The target is arsenate reductase from Flavobacteriaceae.

Target sequence: MRKVYYLSSCDTCKRILNDLQLPTDFELQDIKKIPISETDLDFLKSKVGNYEVLCNKRSQLYKSRNLKAQNLTENEYKQLILEHYTFLARPVIVVDEQVFVGNATKTIQVVKQYLGNV

Starting nanobody, numbered sequentially along the chain: DVQLVESGGGLVHPGGSLRLSCAASGRTFSIDAMGWFRQAPGKDREFVAAIYLSLDLTYYADSVQGRFTISRDNDKNSVYLQMNSLKPEDTAVYYCAAAEPSVRVNRAEDWDYWGRGTQVTVSS

Structure prediction before any mutation:
């Protein structure tokens, strides 16, 4: 599976995807138009280990609900991500069995190296 | 539904240029990508170019890279294919295509809507 979950209103996502110029066999999904499904989210969790890593803790909803002060369970992280697209960390880049989460420069550089070796 | 209308096809000599246009109408708010495929007689439909509308991210088949340019008009849900340095092997029916979110641009089966096609002939 070669796929990207991105947010079209996120300038950082636009910049990253334009920089990466991923191969044409990648499926690009705008999570604002098509939110991540439970099936897809469970696949991502199986590869990264937990739902918390997939959660965008910098979203306005996360802050306005005071979620940082709460001791959220894994299921609660899962339900937040399914509730609203802004709770998914972005971009999420899937290259076969490897999943890369977020916009950190180091993460994107690893994606570039990985695509060069596969 | 979405309707796609191509225009701008025709006959040109090798080395010439053409500009194809594709106008989308109907429920266009659901469209995430637009692009061009072509089909020569006796061959399969092949990917030419695509643009992801929200990203302004463009892709080209290797055979047209550097000669063709896809662009769009933000206000009208129209895409254009500027074809320069045309060669006889570019002769084909060119189809405009549009896709709802989650598309692999090189996979014709991932595209939801298709135009009727416009003939491009490159011949001396």
């Amino acid at each position: 599976m070669r796929k990207v979950y991105y947010l079209s209103s996120c300038d950082t996502c636009k910049r990253i995807l334009n920089d990466l110029q991923l191969p044409t066999d990648f499926e690009l999904q705008d999570i604002k138009k098509i939110p991540i499904s439970e099936t897809d989210l469970d696949f991502l969790k199986s590869k990264v280990g937990n739902y918390e890593v997939l959660c965008n803790k910098r979203s306005q909803l996360y802050k306005s609900r005071n979620l940082k002060a709460q001791n959220l369970t894994e299921n609660e992280y899962k339900q937040l991500i399914l509730e609203h697209y802004t709770f998914l960390a972005r971009p999420v880049i899937v290259v076969d069995e490897q999943v890369f989460v977020g916009n950190a420069t180091k993460t994107i550089q690893v994606v570039k190296q990985y695509l060069g070796n596969v | 539904d979405v309707q796609l209308v191509e225009s701008g096809g025709g006959l040109v000599h090798p080395g010439g240029s053409l500009r194809l246009s594709c106008a989308a109408s109907g429920r266009t708010f659901s469209i995430d990508a637009m692009g061009w495929f072509r089909q020569a007689p006796g061959k399969d439909r092949e990917f030419v170019a695509a643009i992801y509308l929200s990203l302004d991210l463009t892709y080209y088949a290797d055979s047209v890279q550097g000669r063709f340019t896809i662009s769009r008009d933000n206000d009208k849900n129209s895409v254009y294919l500027q074809m320069n340095s045309l060669k006889p092997e570019d002769t084909a029916v060119y189809y405009c295509a549009a896709a709802e979110p989650s598309v692999r641009v090189n996979r014709a089966e991932d595209w939801d809507y298709w135009g009727r096609g416009t003939q491009v002939t490159v011949s001396s």

All structures and binding effects described here were computed, and none was observed experimentally.

## Step 1: positions 55 and 101

With arginine in place of Leu55 (CDR2) and isoleucine in place of Pro101 (CDR3), predicted affinity fell sharply against the starting design, the initial reference. No reliable complex was obtained. Leu55 had rested against target Tyr6, Lys14 and Leu17, and Pro101 against target Lys33 and Ile34. A positive charge near Lys14 may have been unfavorable, but the two effects could not be separated.

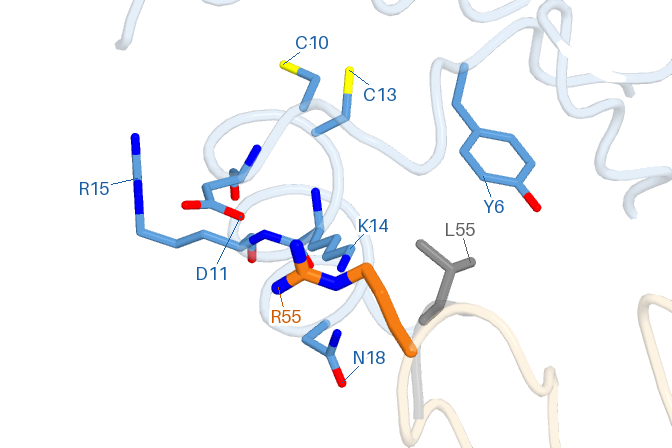
Arginine in place of Leu55, overlaid on the earlier pose near target Tyr6, Lys14 and Asn18, with the old side chain gray, the new one orange and target residues blue. Each close-up shows one of several predicted models, with close polar atoms joined by dashes; the text follows the consensus of the predictions, so the two can differ.

## Step 2: position 101

Glycine in place of Pro101 was predicted to be deleterious. Glycine gave up the contact with target Lys33 and only grazed Ile34. Elsewhere, binder Asp32 and Tyr59 lost hydrogen bonds to target Tyr6 and the Leu22 backbone, respectively. The proline ring probably supplied both nonpolar surface and loop rigidity.

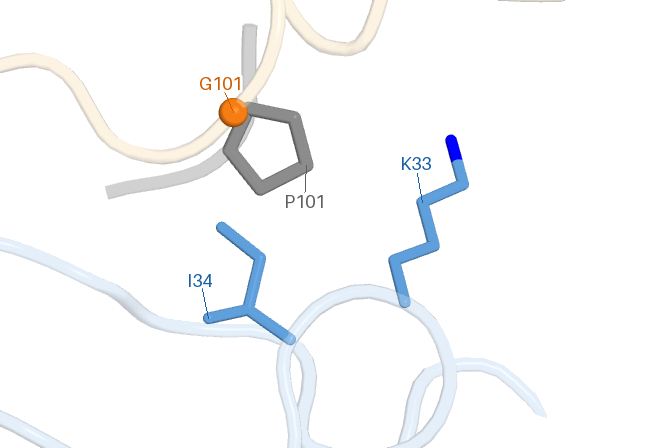
Glycine in place of Pro101, beside target Lys33 and Ile34.

## Step 3: positions 55 and 106

Isoleucine in place of Leu55, with serine in place of Asn106 (CDR3), raised predicted affinity, and the variant became the reference. Ile55 kept the contacts with target Tyr6 and Lys14 and the backbone hydrogen bond to Asn18, but no longer reached Leu17. Ser106 still hydrogen-bonded to target Thr24, without packing against it, and binder Asp32 lost its bond to target Tyr6. These contacts did not explain the gain.

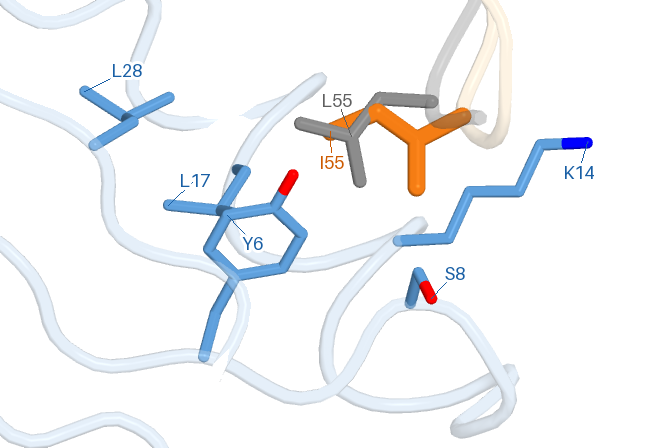
Isoleucine in place of Leu55, near target Tyr6, Lys14 and Leu17.

## Step 4: position 101

Glycine in place of Pro101, now in the new reference, lowered predicted affinity. The ring's contacts with target Lys33 and Ile34 again dwindled to a faint touch on Ile34. Binder Asp32 settled against Lys33, as it had in step 2, but apparently could not compensate.

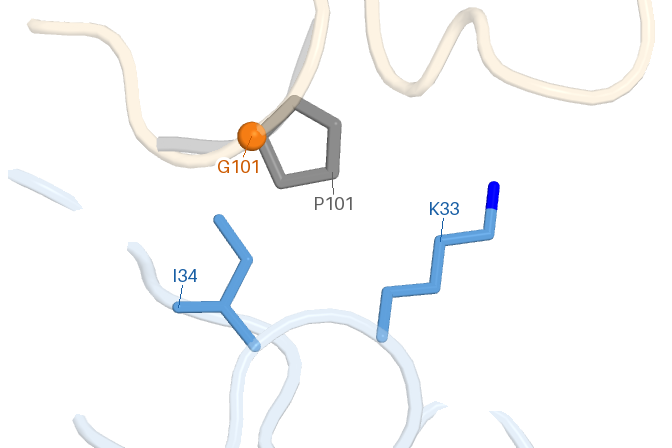
Glycine in place of Pro101, with target Lys33 and Ile34.

## Step 5: positions 57 and 106

Tyrosine in place of Leu57 (CDR2) and glycine in place of Ser106 were together predicted to be strongly deleterious. Tyr57 kept leucine's contacts with target Leu17 and Asn18, reached Leu28 and hydrogen-bonded to the Leu17 and Leu22 backbones. Gly106 bonded to target Thr24 through the main chains. However, binder Ile55 and Tyr59 lost their hydrogen bonds to target Asn18 and Leu22. The larger ring may have displaced its neighbors, or glycine may have loosened CDR3.

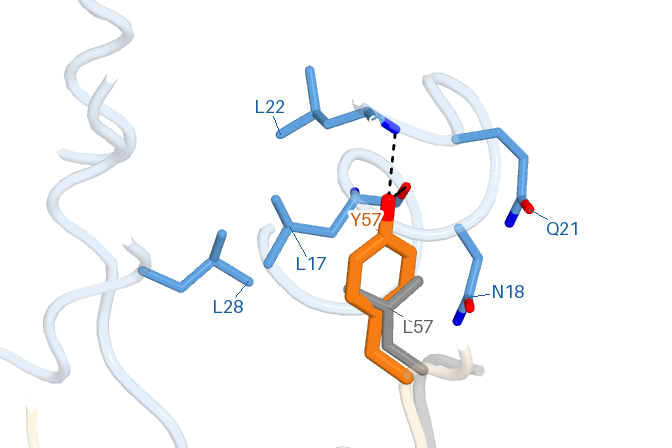
Tyrosine in place of Leu57, among target Leu17, Asn18, Leu22 and Leu28.

## Step 6: positions 52 and 106

Predicted affinity rose with phenylalanine in place of Tyr52 (CDR2) and asparagine in place of Ser106, and both were carried forward. Phe52 lay against target Leu28 as tyrosine had, suggesting that the hydroxyl was dispensable. The restored Asn106 added packing to the hydrogen bond with target Thr24. Binder Asp32 recovered its bond to target Tyr6, and binder Val103 paired with the target backbone at Leu28. Either mutation could have driven the gain.

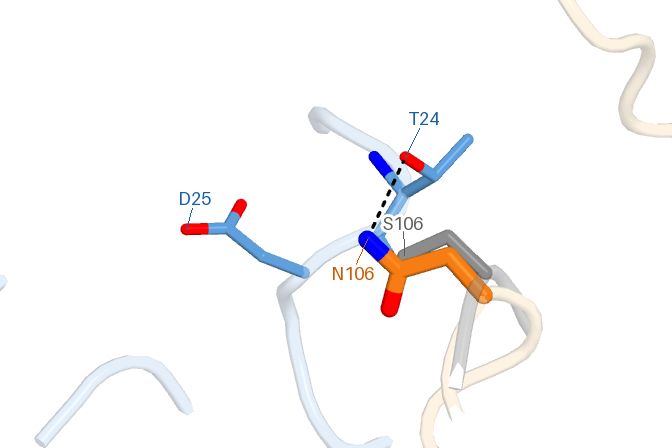
Asparagine in place of Ser106, beside target Thr24 and Asp25.

## Step 7: positions 101 and 102

Phenylalanine in place of Pro101, combined with isoleucine in place of Ser102 (CDR3), caused a large fall in predicted affinity. The complex could not be modelled with confidence. Ser102 had hydrogen-bonded to target Glu27 and the Leu28 backbone, which an isoleucine side chain cannot do. Phenylalanine may also have been too large for the site at target Lys33 and Ile34.

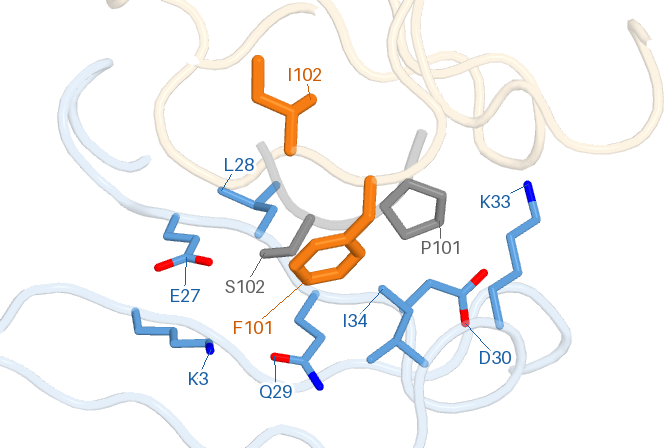
Isoleucine in place of Ser102 and phenylalanine in place of Pro101, overlaid on the earlier pose near target Glu27, Leu28, Lys33 and Ile34.

## Step 8: positions 54 and 104

Glutamate in place of Ser54 (CDR2) and glycine in place of Arg104 (CDR3) were predicted to be beneficial, giving a new reference. Serine had only brushed target Ser8, whereas Glu54 packed and hydrogen-bonded there and formed a salt bridge with target Lys33, despite the nearby like charge of Asp30.

Gly104 surrendered most of arginine's contact with target Asp25, Phe26 and Glu27, but binder Val105 and Asn106 gained hydrogen bonds to the target backbone at Phe26 and Thr24. Framework Phe47 also met target Thr24. Lost were the salt bridge from binder Asp56 to target Lys14 and the bond from binder Tyr59 to target Leu22. Glycine may have let CDR3 lie closer to the target, although neither mutation was tested alone.

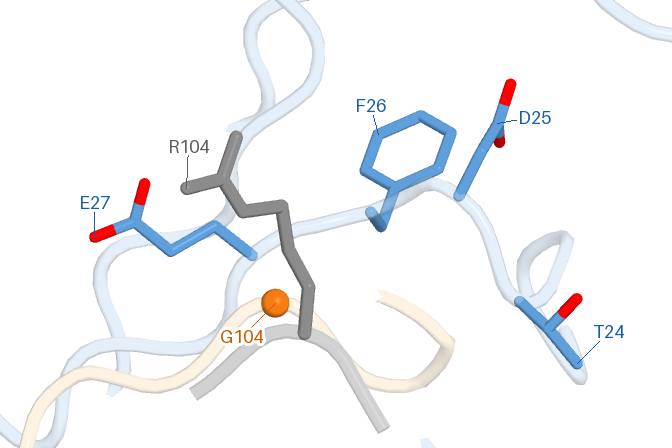
Glycine in place of Arg104, alongside target Thr24 to Glu27.

## Step 9: position 59

Phenylalanine in place of Tyr59 (CDR2) raised predicted affinity and was retained. Tyrosine had contacted target Thr24 and Leu28, and phenylalanine covered Leu22 and Pro23 as well. Since the hydrogen bond to Leu22 was already gone, removing the hydroxyl probably cost little and let the ring settle into this largely nonpolar patch.

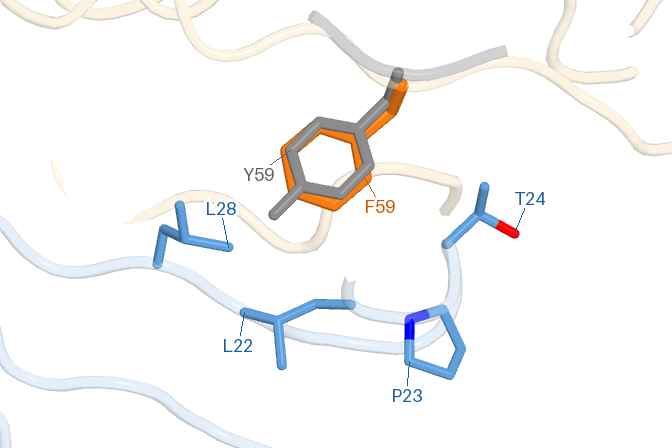
Phenylalanine in place of Tyr59, against target Leu22, Pro23, Thr24 and Leu28.

## Step 10: positions 55 and 101

With tryptophan in place of both Ile55 and Pro101, predicted affinity dropped steeply. No dependable binding mode emerged. Ile55 had fitted against target Tyr6, Ser8 and Lys14, and Pro101 against target Lys33 and Ile34. One or both sites probably lacked room for an indole ring.

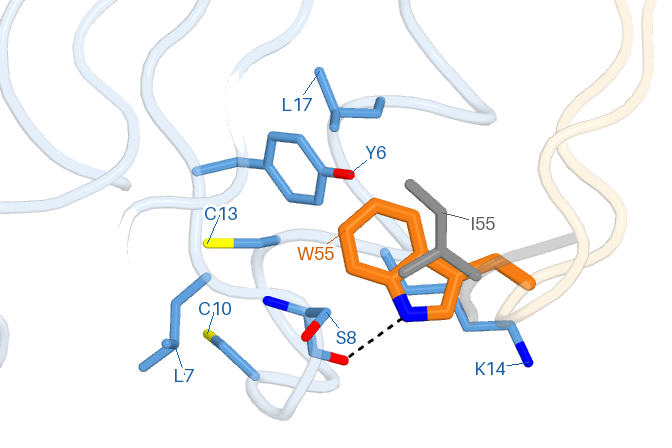
Tryptophan in place of Ile55, near target Tyr6, Ser8 and Lys14.

## Step 11: positions 59 and 102

Tyrosine in place of Phe59, with asparagine in place of Ser102, was predicted to be strongly deleterious. Tyr59 lost contact with target Leu22 and Pro23. Asn102 bonded to target Gln29 and touched Ile34, but gave up serine's hydrogen bonds to Glu27 and the Leu28 backbone. Binder Asn106 also lost a bond to the target Thr24 backbone. Reversing step 9 accounted for some of the fall, and the longer side chain at 102 probably added to it.

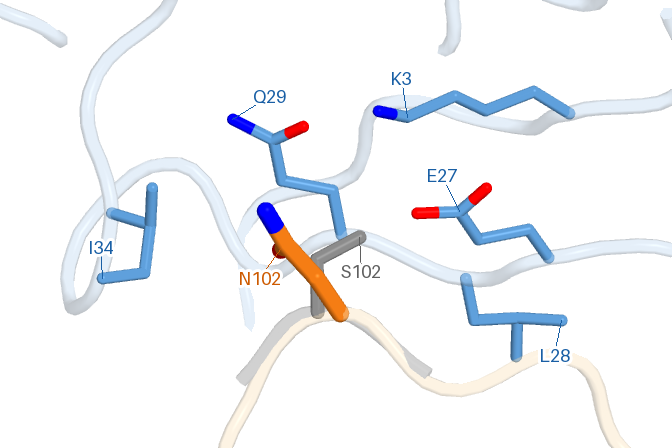
Asparagine in place of Ser102, near target Glu27, Leu28, Gln29 and Ile34.

## Step 12: positions 31 and 59

Predicted affinity fell with phenylalanine in place of Ile31 (CDR1) and tyrosine in place of Phe59. Either side chain at 31 made only marginal contact with target Lys33. Tyr59 again failed to cover target Leu22 and Pro23, which, given step 9, was the likelier cause.

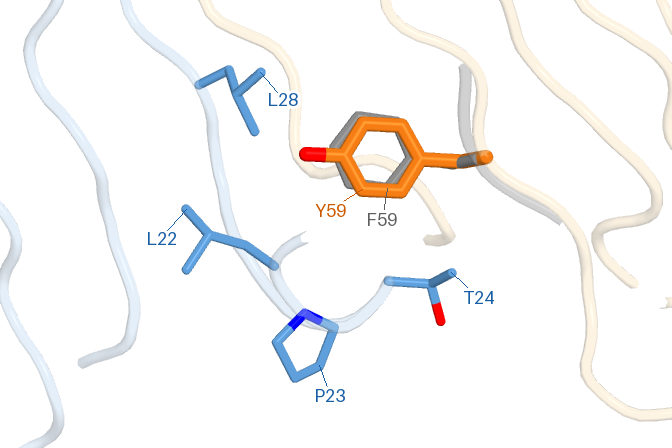
Tyrosine in place of Phe59, beside target Leu22, Pro23, Thr24 and Leu28.

## Step 13: positions 52 and 104

Histidine in place of Phe52 and alanine in place of Gly104 together lowered predicted affinity. His52 still lay against target Leu28, though with a more polar ring. Ala104 made fuller contact than glycine, at target Asp25 and Glu27. Binder Val105 switched its backbone bond from target Phe26 to Thr24, and binder Asn106 lost a bond to the Thr24 backbone. This partly undid the changes of step 8, suggesting that even a methyl group could shift the loop.

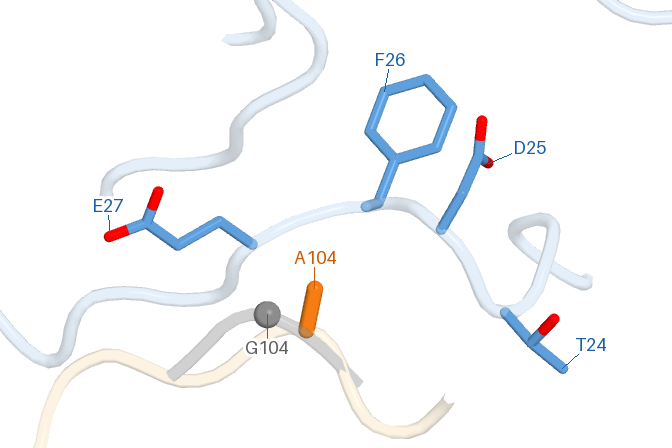
Alanine in place of Gly104, alongside target Thr24 to Glu27.

## Step 14: positions 56 and 105

Histidine in place of Asp56 (CDR2), with tryptophan in place of Val105 (CDR3), was predicted to be highly deleterious. The nanobody adopted a different pose. Asp56 had been at the fringe of target Lys14 and Asn18, and His56 made no consistent contact. Val105 had packed against target Thr24 and paired with the Phe26 backbone, whereas Trp105 lay on target Val110, Gln113 and Tyr114. The indole may not have fitted the original site.

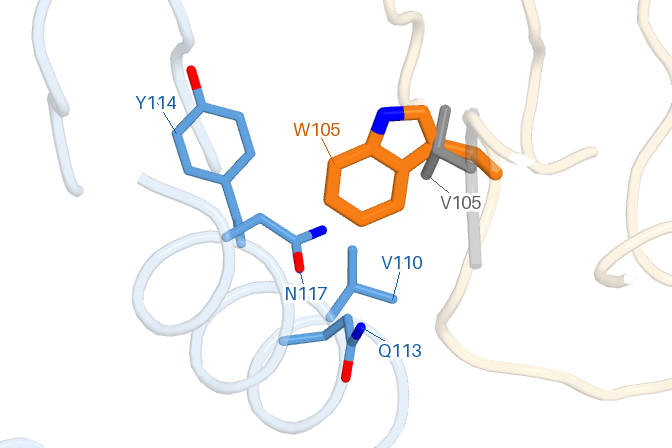
Tryptophan in place of Val105, near target Val110, Gln113 and Tyr114, with the old binder overlaid on the new pose.

## Step 15: positions 32 and 52

With glutamine in place of Asp32 (CDR1) and isoleucine in place of Phe52, predicted affinity declined. Gln32 kept the hydrogen bond to target Tyr6 and removed the like-charge pairing with Asp30, but forfeited the salt bridge to Lys33. Ile52 scarcely reached target Leu28, where the aromatic ring had rested. Either loss could have contributed.

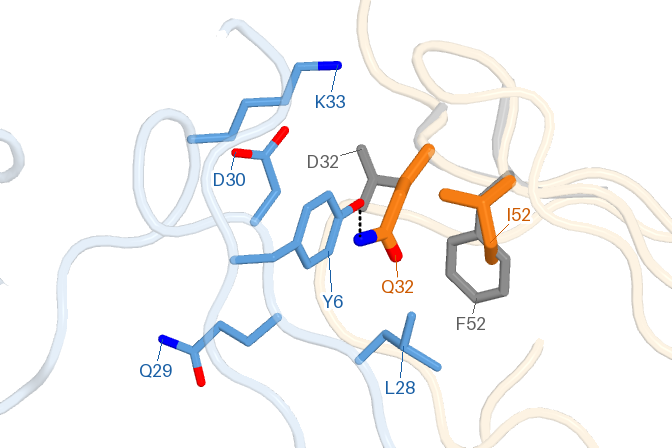
Glutamine in place of Asp32 and isoleucine in place of Phe52, near target Tyr6, Leu28, Asp30 and Lys33.

## Step 16: position 59

Histidine in place of Phe59 produced a large fall in predicted affinity. It kept contact with target Thr24 but lost Leu22, Pro23 and Leu28. The smaller, more polar ring seemed poorly suited to this hydrophobic surface.

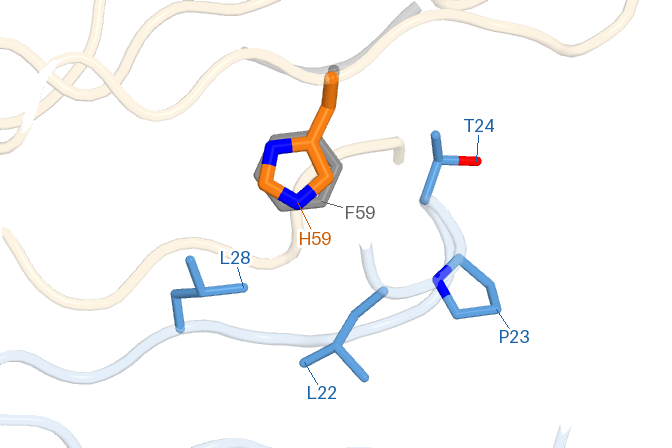
Histidine in place of Phe59, with target Leu22, Pro23, Thr24 and Leu28.

## Step 17: position 103

Proline in place of Val103 (CDR3) was predicted to be roughly neutral and was not adopted. The backbone hydrogen bond with target Leu28 survived, presumably through the binder's carbonyl, since proline has no amide hydrogen. Binder Ser102 lost its own bond to Leu28, with little apparent cost.

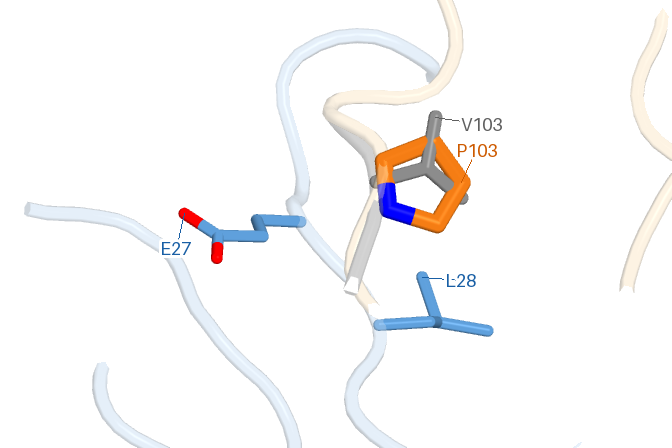
Proline in place of Val103, beside target Glu27 and Leu28.

## Step 18: positions 52 and 59

Aspartate in place of Phe52 and leucine in place of Phe59 sharply reduced predicted affinity. The variant could not be placed reliably on the target. Both rings had lain against target Leu28, and Phe59 had also covered Leu22 to Thr24. Putting a charge beside leucine while shrinking the other side chain probably disrupted this shared patch.

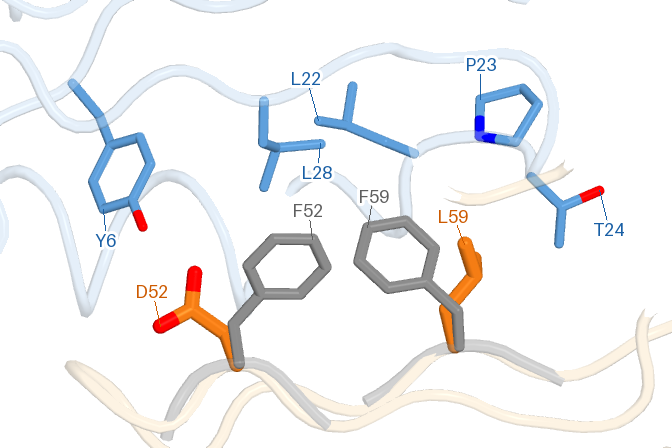
Leucine in place of Phe59 and aspartate in place of Phe52, overlaid on the earlier pose near target Leu22, Pro23, Thr24 and Leu28.

## Final design and target preferences

The best design was the reference established in step 9, with a confidently modelled interface and far higher predicted affinity than the start. It differed from the start at Phe52, Glu54, Ile55, Phe59 and Gly104.

Final sequence: DVQLVESGGGLVHPGGSLRLSCAASGRTFSIDAMGWFRQAPGKDREFVAAIFLEIDLTFYADSVQGRFTISRDNDKNSVYLQMNSLKPEDTAVYYCAAAEPSVGVNRAEDWDYWGRGTQVTVSS

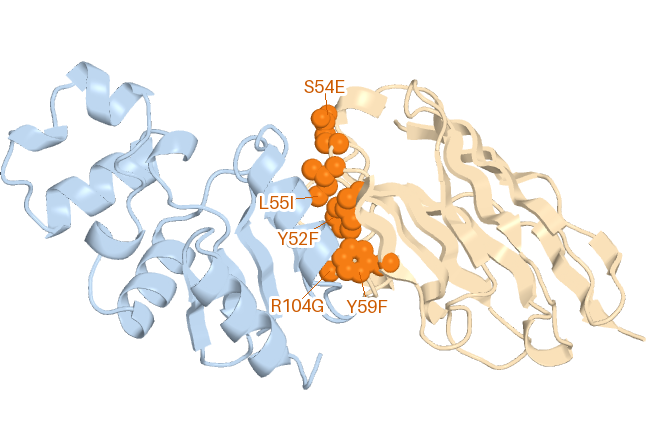
The whole final complex, with the target pale blue, the binder pale orange and side chains that differ from the start as orange spheres.

The predictions favored hydrophobic CDR2 side chains: phenylalanine at 52 and 59 over target Leu28 and Leu22 to Thr24, and aliphatic residues at 55 and 57 against target Tyr6, Lys14, Leu17 and Asn18. The clearest single-site evidence was for Phe59, preferred to tyrosine and histidine, and for Pro101, preferred to glycine against target Lys33 and Ile34.

In CDR3, they favored compact residues that allowed hydrogen bonding along target Thr24 to Leu28, namely Ser102, valine or proline at 103, Gly104, Val105 and Asn106. Binder Asp32 supplied a salt bridge to target Lys33 and a hydrogen bond to Tyr6. Binder Glu54 packed against target Ser8, although its polar contacts did not persist in the final model.

The predictions disfavored polar replacements for the two phenylalanines, loss of the ring at 101, and bulkier side chains at 55, 57, 101, 102 and 105. Apart from positions 59 and 101, these warnings rested on paired mutations and were correspondingly less certain.